# Binding a helix and strand surface of a Xenorhabdus AMP-binding protein

A phenylalanine on the target, an AMP-binding protein from Xenorhabdus bovienii, lay against two helices of the 65-residue starting minibinder.

Target sequence: QASPLSARDRVLQFTAVAFDTAVSEIFPTLAAGATLILRPTHLHIPDTEFNAFLQEQRITVLDVPTAFWHLWVQELAAGRCSFSRYLRTVTV

Starting binder: SPPIFKARDPRLQQAVADAYGLPSPAVRRSKRKKAAIARKHGLSPEDFAAFITSVREALERQLAQ

Predicted complex (target, then binder):
């Protein structure tokens, strides 16, 4: 089981969703007192800017699409980036 | 800067959990029921509604891009 969210968490909402869909994804974060951060639309690939954003915003938790994860793994394996030290959970 | 939201008040956290923790379209769409939930947790209905509206509008702006 993944660690439950707490008020210390900063959660990135990666995928843009309609409000009715978002209630099951977004409001558990708010109900736990965690910080919800909506992804800027231009940060859609795991490049230098995306990784800098995770560090700048101190993101602790995010859920990413499978295709994004595969690209990210390639960048990590090639040594072109590393995980932010704040990141504790990535779900796919 | 990205849109950022946090319910710092535990009463707001509980009102959010109550209003949106279960799939209940009638509650999510009923201004009267949401006002009752806000009062139950000691919040102004207007402040609760404003918080929810700010989140909804940010999500809608994100989708429009």
């Amino acid at each position: 089981q993944a660690s439950p969210l707490s008020a210390r968490d900063r959660v990135l909402q990666f995928t843009a969703v309609a409000f009715d869909t978002a209630v099951s994804e977004i409001f558990p974060t708010l109900a736990a007192g965690a910080t919800l951060i909506l992804r800027p639309t231009h940060l859609h690939i795991p490049d230098t800017e995306f990784n800098a954003f995770l560090q700048e915003q101190r993101i602790t938790v995010l859920d990413v699409p499978t295709a994004f994860w595969h690209l990210w793994v390639q960048e990590l394996a090639a040594g072109r980036c590393s995980f932010s030290r704040y990141l504790r959970t990535v779900t796919v | 800067s990205p849109p950022i939201f946090k319910a710092r008040d535990p009463r707001l956290q509980q009102a959010v959990a109550d209003a949106y923790g279960l799939p209940s379209p009638a509650v999510r769409r009923s201004k009267r029921k949401k006002a009752a939930i806000a009062r139950k947790h000691g919040l102004s209905p207007e402040d609760f509604a404003a918080f929810i509206t700010s989140v909804r509008e940010a999500l809608e702006r994100q989708l429009a891009q």

That residue, Phe19, and target Phe27 met binder helices 1 and 4, while the binder's N-terminal loop paired with the target strand at Leu36 and Leu38. All structures and binding outcomes here were computed, and none was measured.

## The N-terminal loop and helix 4

K6Y+R56K came out behind the starting design in the prediction. In the binder's loop, Tyr6 still touched target Thr35 but lost the lysine's hydrogen bonds to the backbone of target Ala7 and Gly33. Lys56 stayed against target Phe19, making the loop the likelier source of the cost, although binder Arg8 formed new bonds nearby.

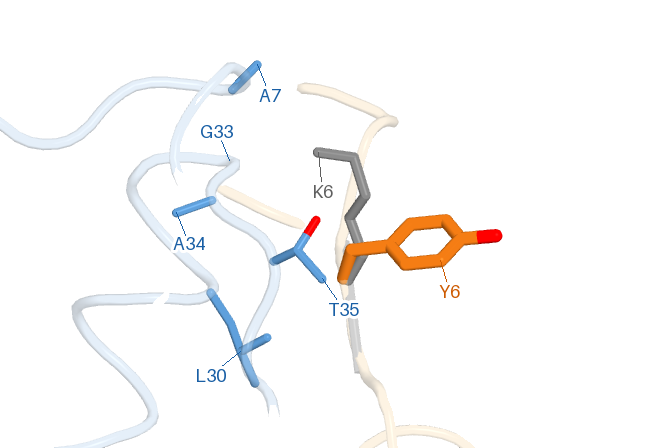
K6Y near target Ala7, Gly33 and Thr35, with the old side chain gray, the new one orange and target residues blue. These views use one predicted model apiece and draw its polar contacts as dashes; the discussion ignores those that don't recur across predictions.

R28I+Q62R fell far behind in the prediction. Binder Arg28 had rested on target Val23, and Gln62 had bonded to the backbone of target Arg39. The variant could not be placed reliably, leaving the cause unclear.

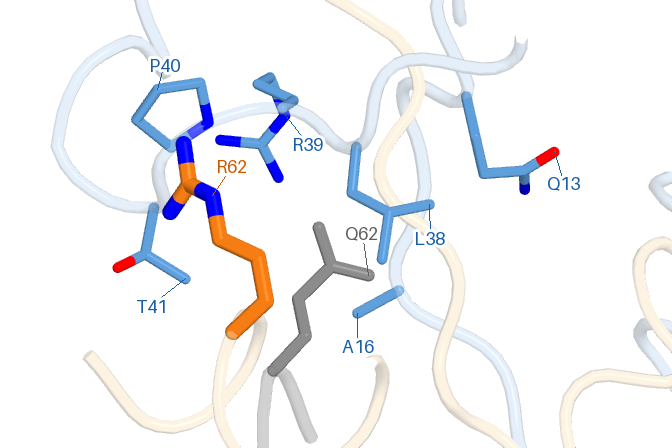
Q62R laid onto the earlier pose, near target Gln13, Ala16 and Arg39.

R28G+Q62R came out ahead in the prediction and became the best design so far. Near the end of helix 4, Arg62 kept the bond to target Arg39 and added others to target Gln13 and the Thr15 backbone, as suits a long side chain rich in hydrogen-bond donors. Gly28 made no lasting contact. Only position 28 differed from the preceding design, implicating isoleucine in that setback.

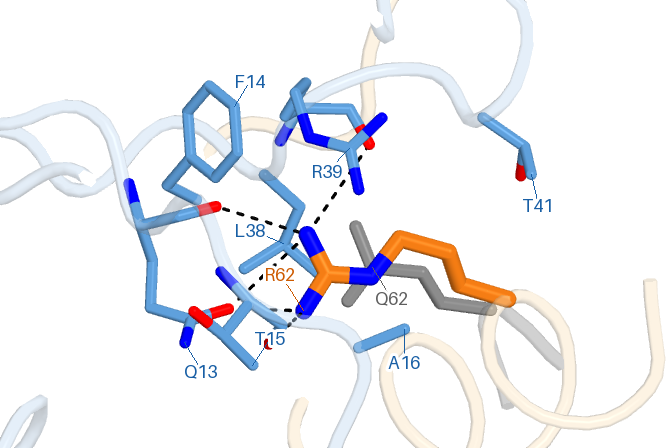
Q62R beside target Gln13, Thr15 and Arg39.

With E60V+R62Q, the prediction put the binder far behind. Gln62 still reached target Arg39 but gave up the bonds to target Gln13 and Thr15. That probably mattered, though Val60, which had no stable target contact, may also have weakened the helix.

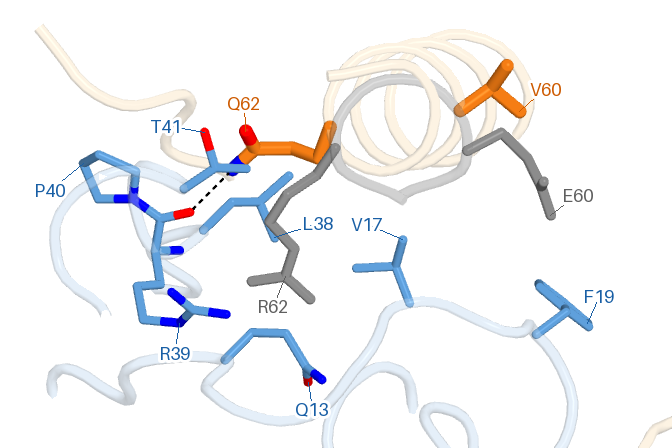
E60V+R62Q with target Gln13, Leu38 and Arg39.

F5Y+L59A landed far behind in the prediction, with no dependable binding pose. Binder Phe5 had lain against target Leu36, and Leu59 against target Phe19 and Leu38. Either adding a hydroxyl or shortening the leucine could have spoiled this nonpolar packing.

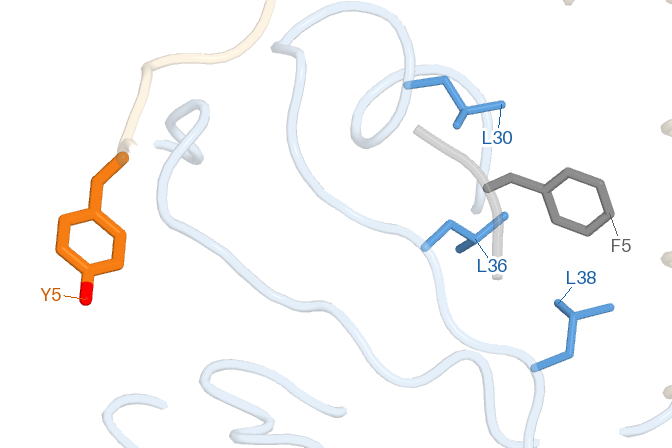
F5Y laid onto the earlier pose, near target Leu30, Leu36 and Leu38.

## Helix 1 and the C-terminal end

A19L+G21R moved ahead in the prediction, and both changes were kept. In helix 1, Leu19 reached target Phe27, which the small alanine had not, and binder Tyr20 gained contact with target Ser24 and Pro28. Arg21 found no steady partner. Better cover of the aromatic ring was a plausible explanation, but neither change was tested alone.

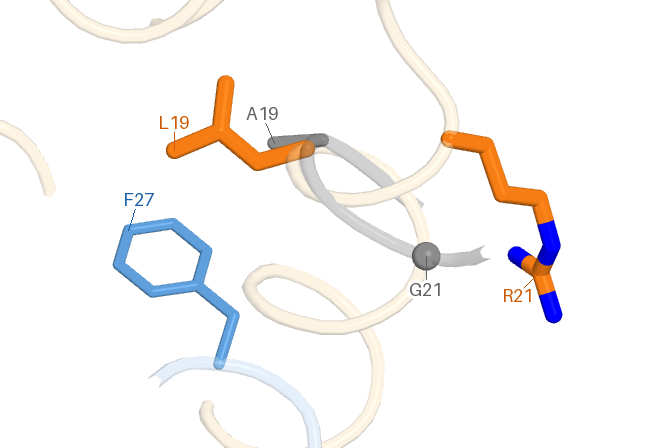
A19L+G21R with target Phe27.

The prediction placed R62F+Q65Y behind the best design so far. Phe62 could not reproduce the arginine's hydrogen bonds and only grazed target Thr41, while Tyr65 lost the terminal glutamine's bond to that threonine. This region appeared to prefer flexible polar partners.

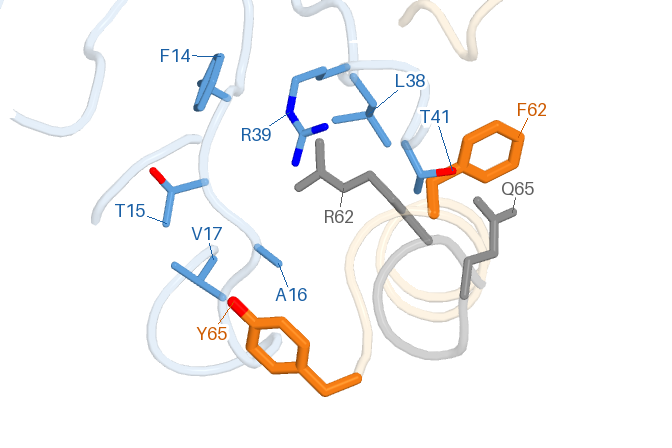
R62F+Q65Y near target Thr15, Arg39 and Thr41.

A17I+R62Y also came out behind in the prediction. Ile17 settled against target Ala31, and Tyr62 against target Ala16, Leu38, Arg39 and Thr41, keeping the Arg39 backbone bond. The extra packing apparently did not repay the lost bonds to target Gln13 and Thr15.

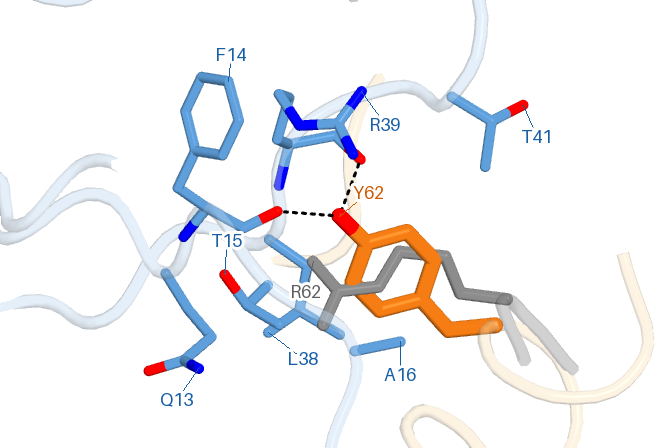
R62Y among target Gln13, Ala16, Leu38 and Arg39.

L59M+Q65E finished about level in the prediction and was not kept. Met59 preserved the leucine's contacts with target Phe19, Ile26 and Leu38 and added Val17, while Glu65 still bonded to target Thr41. Each replacement seemed able to do its predecessor's job.

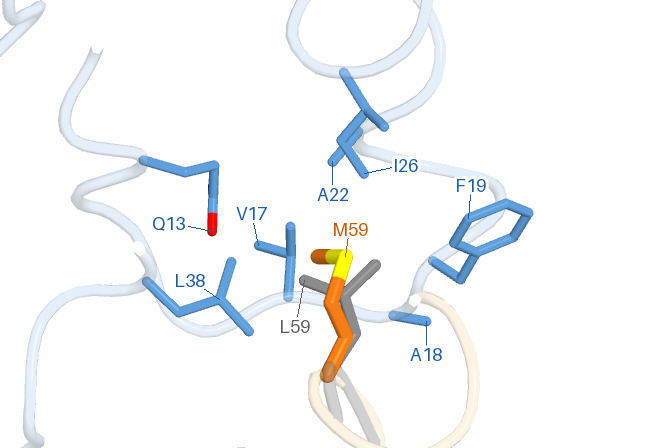
L59M among target Val17, Phe19, Ile26 and Leu38.

## Around target Asp20, Val23 and Phe27

V27I+R29K left the prediction essentially unchanged and was set aside. In helix 2, Ile27 stayed on target Phe27 and exchanged target Phe19 for Val23. Binder Arg29, initially salt-bridged to target Asp20, had only brushed it in the best design so far, so lysine probably had little to lose.

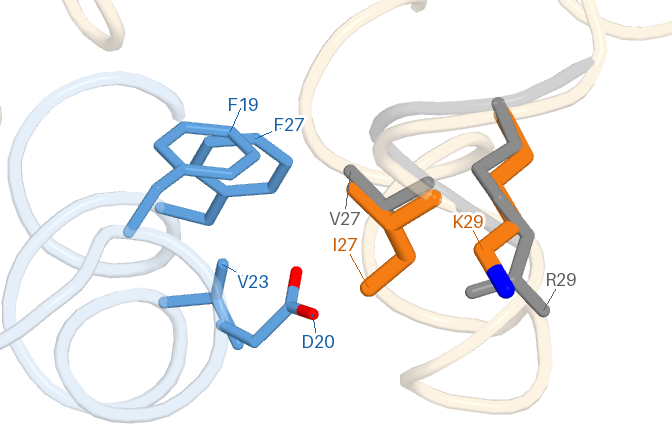
V27I+R29K near target Phe19, Asp20, Val23 and Phe27.

A17N+P25Y dropped far behind in the prediction and yielded no trustworthy pose. Binder Ala17 had scarcely reached target Ala31, and binder Pro25 had no regular partner, so the contacts did not explain the result. The changes may have disturbed the binder's own helices.

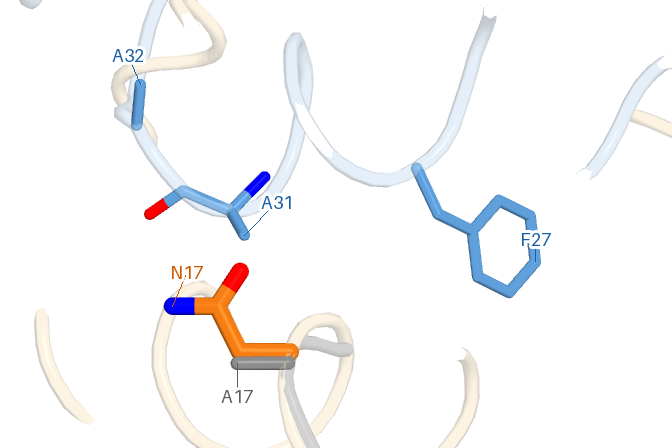
A17N laid onto the earlier pose, near target Phe27, Ala31 and Ala32.

I52V+L59Q came out far behind in the prediction, without a reliable placement. In helix 4, Ile52 had covered target Phe27, and Leu59 had sat among target Phe19, Ile26 and Leu38. Position 59 thus seemed to need a large nonpolar side chain: methionine was tolerated, whereas designs with alanine or glutamine fared badly, though each carried a second change.

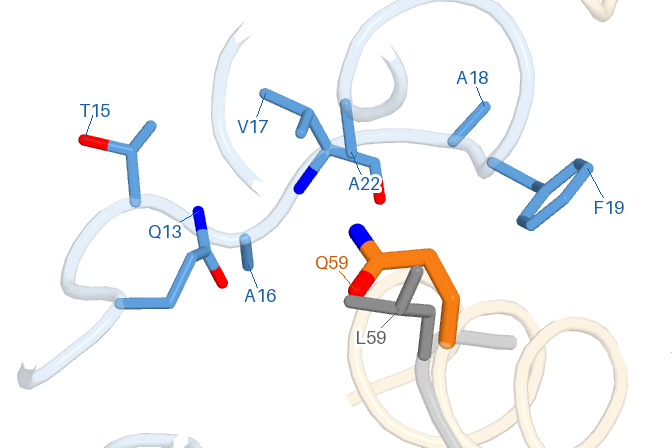
L59Q laid onto the earlier pose, near target Val17, Phe19 and Ala22.

For V16N+S24E, the predicted result was again far behind. Asn16 kept the valine's contact with target Phe27 but lost target Ala31, leaving a polar amide on a nonpolar surface. Glu24 only skimmed target Thr21, and binder Tyr20 and Leu63 lost some packing. Repulsion between Glu24 and target Asp20 might also have contributed.

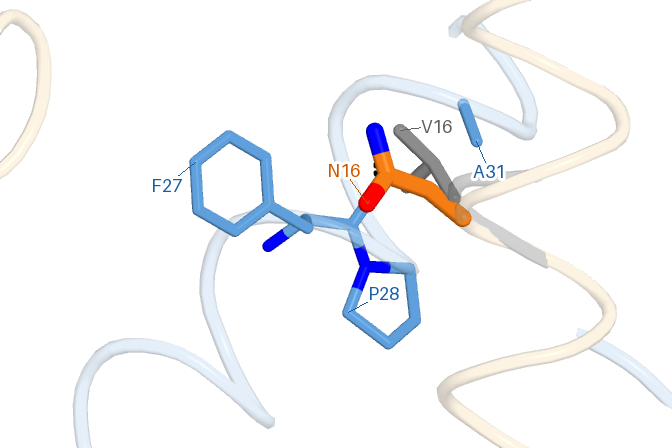
V16N near target Phe27, Pro28 and Ala31, with the old binder laid onto the new pose.

V16K+R56V trailed far behind in the prediction, and its pose was uncertain. Lys16 would have brought a charge to target Phe27 and Ala31, while Val56 lacked the long chain that had lain against target Phe19. Either could have been responsible.

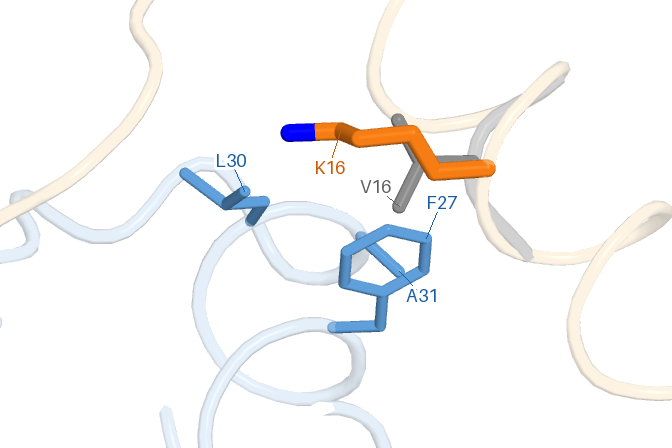
V16K laid onto the earlier pose, near target Phe27, Leu30 and Ala31.

L19Q+I52H came out behind in the prediction. Both new side chains still touched target Phe27, and His52 also reached target Phe19, but binder Leu59 lost target Ile26. The more polar replacements were probably poorer partners for the ring than leucine and isoleucine.

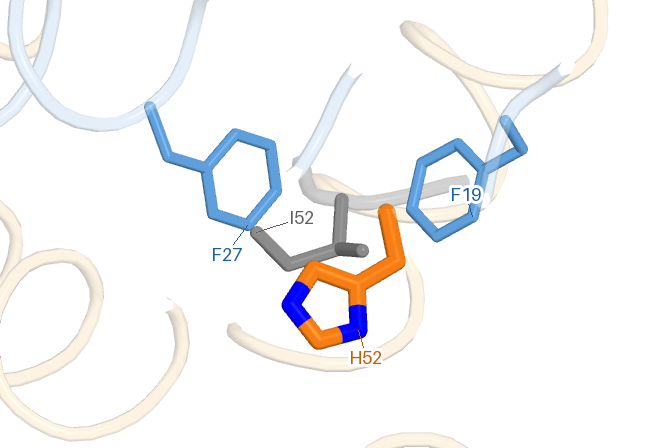
I52H beside target Phe19 and Phe27.

Y20H+G28R pulled ahead in the prediction and was carried forward. The smaller His20 kept target Phe27 and Pro28 but released target Val23 and Ser24. The restored Arg28 lightly touched target Val23 and Phe27, and binder Pro25 came to rest on target Asp20. Helix 2 may have seated better, but the contacts gave no clear explanation or way to divide the credit.

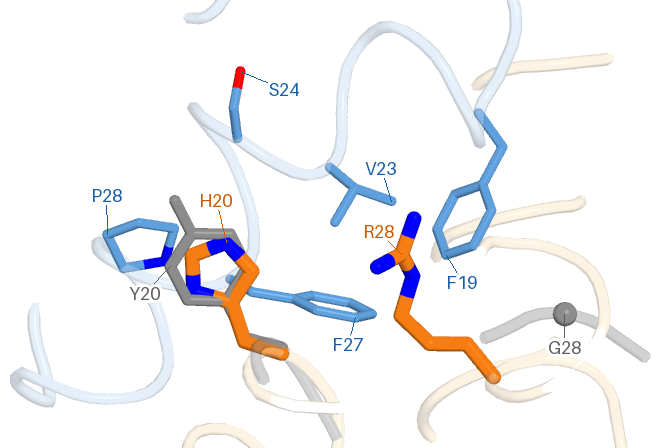
Y20H+G28R near target Val23, Ser24, Phe27 and Pro28.

F5M+V16Y ended far behind in the prediction, with no convincing pose. Binder Phe5 had covered target Leu36 and Leu38, and Val16 had fitted against target Phe27 and Ala31. Tyrosine may have been too bulky there, or flexible methionine a poor substitute for the ring.

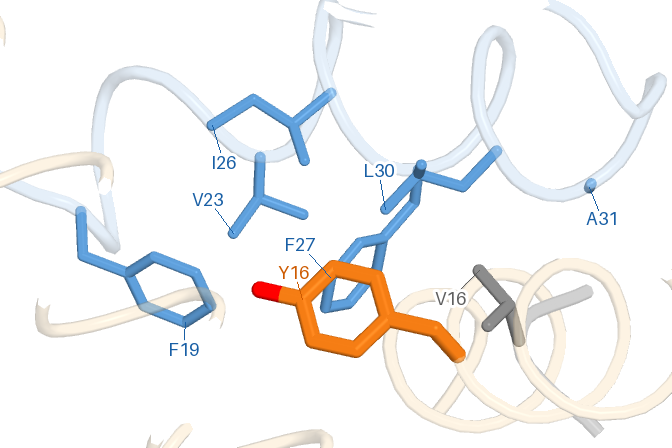
V16Y laid onto the earlier pose, near target Phe27, Leu30 and Ala31.

## The whole interface

The best design overall carried A19L+Y20H+G21R+Q62R, with position 28 back at arginine. It came out far ahead of the start in the prediction, with a confidently modelled interface.

Final binder: SPPIFKARDPRLQQAVADLHRLPSPAVRRSKRKKAAIARKHGLSPEDFAAFITSVREALERRLAQ

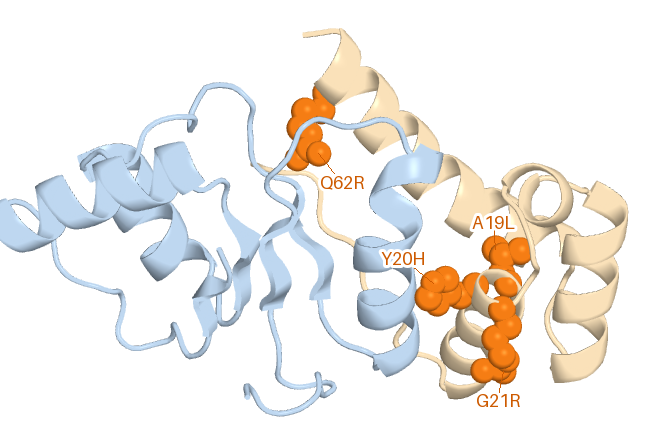
The final complex, with the target pale blue, the binder pale orange and side chains that differ from the start as orange spheres.

The predictions favored a binder whose Pro3 and Phe5 paired with the target strand through their backbones, and whose helices covered target Phe19 and Phe27. That meant compact valine at binder position 16, aliphatic side chains at 19, 52 and 55, and leucine or methionine at 59, with histidine accommodated at 20. Among polar contacts, they favored Arg62 bonding to target Gln13, Thr15 and Arg39, and glutamine or glutamate at binder position 65 for target Thr41.

Because changes came in pairs, the choices to avoid remained inferences. The predictions went against designs that replaced binder Phe5 or Arg62, put polar or bulky residues at 16, placed isoleucine at 28, or made 59 small or polar.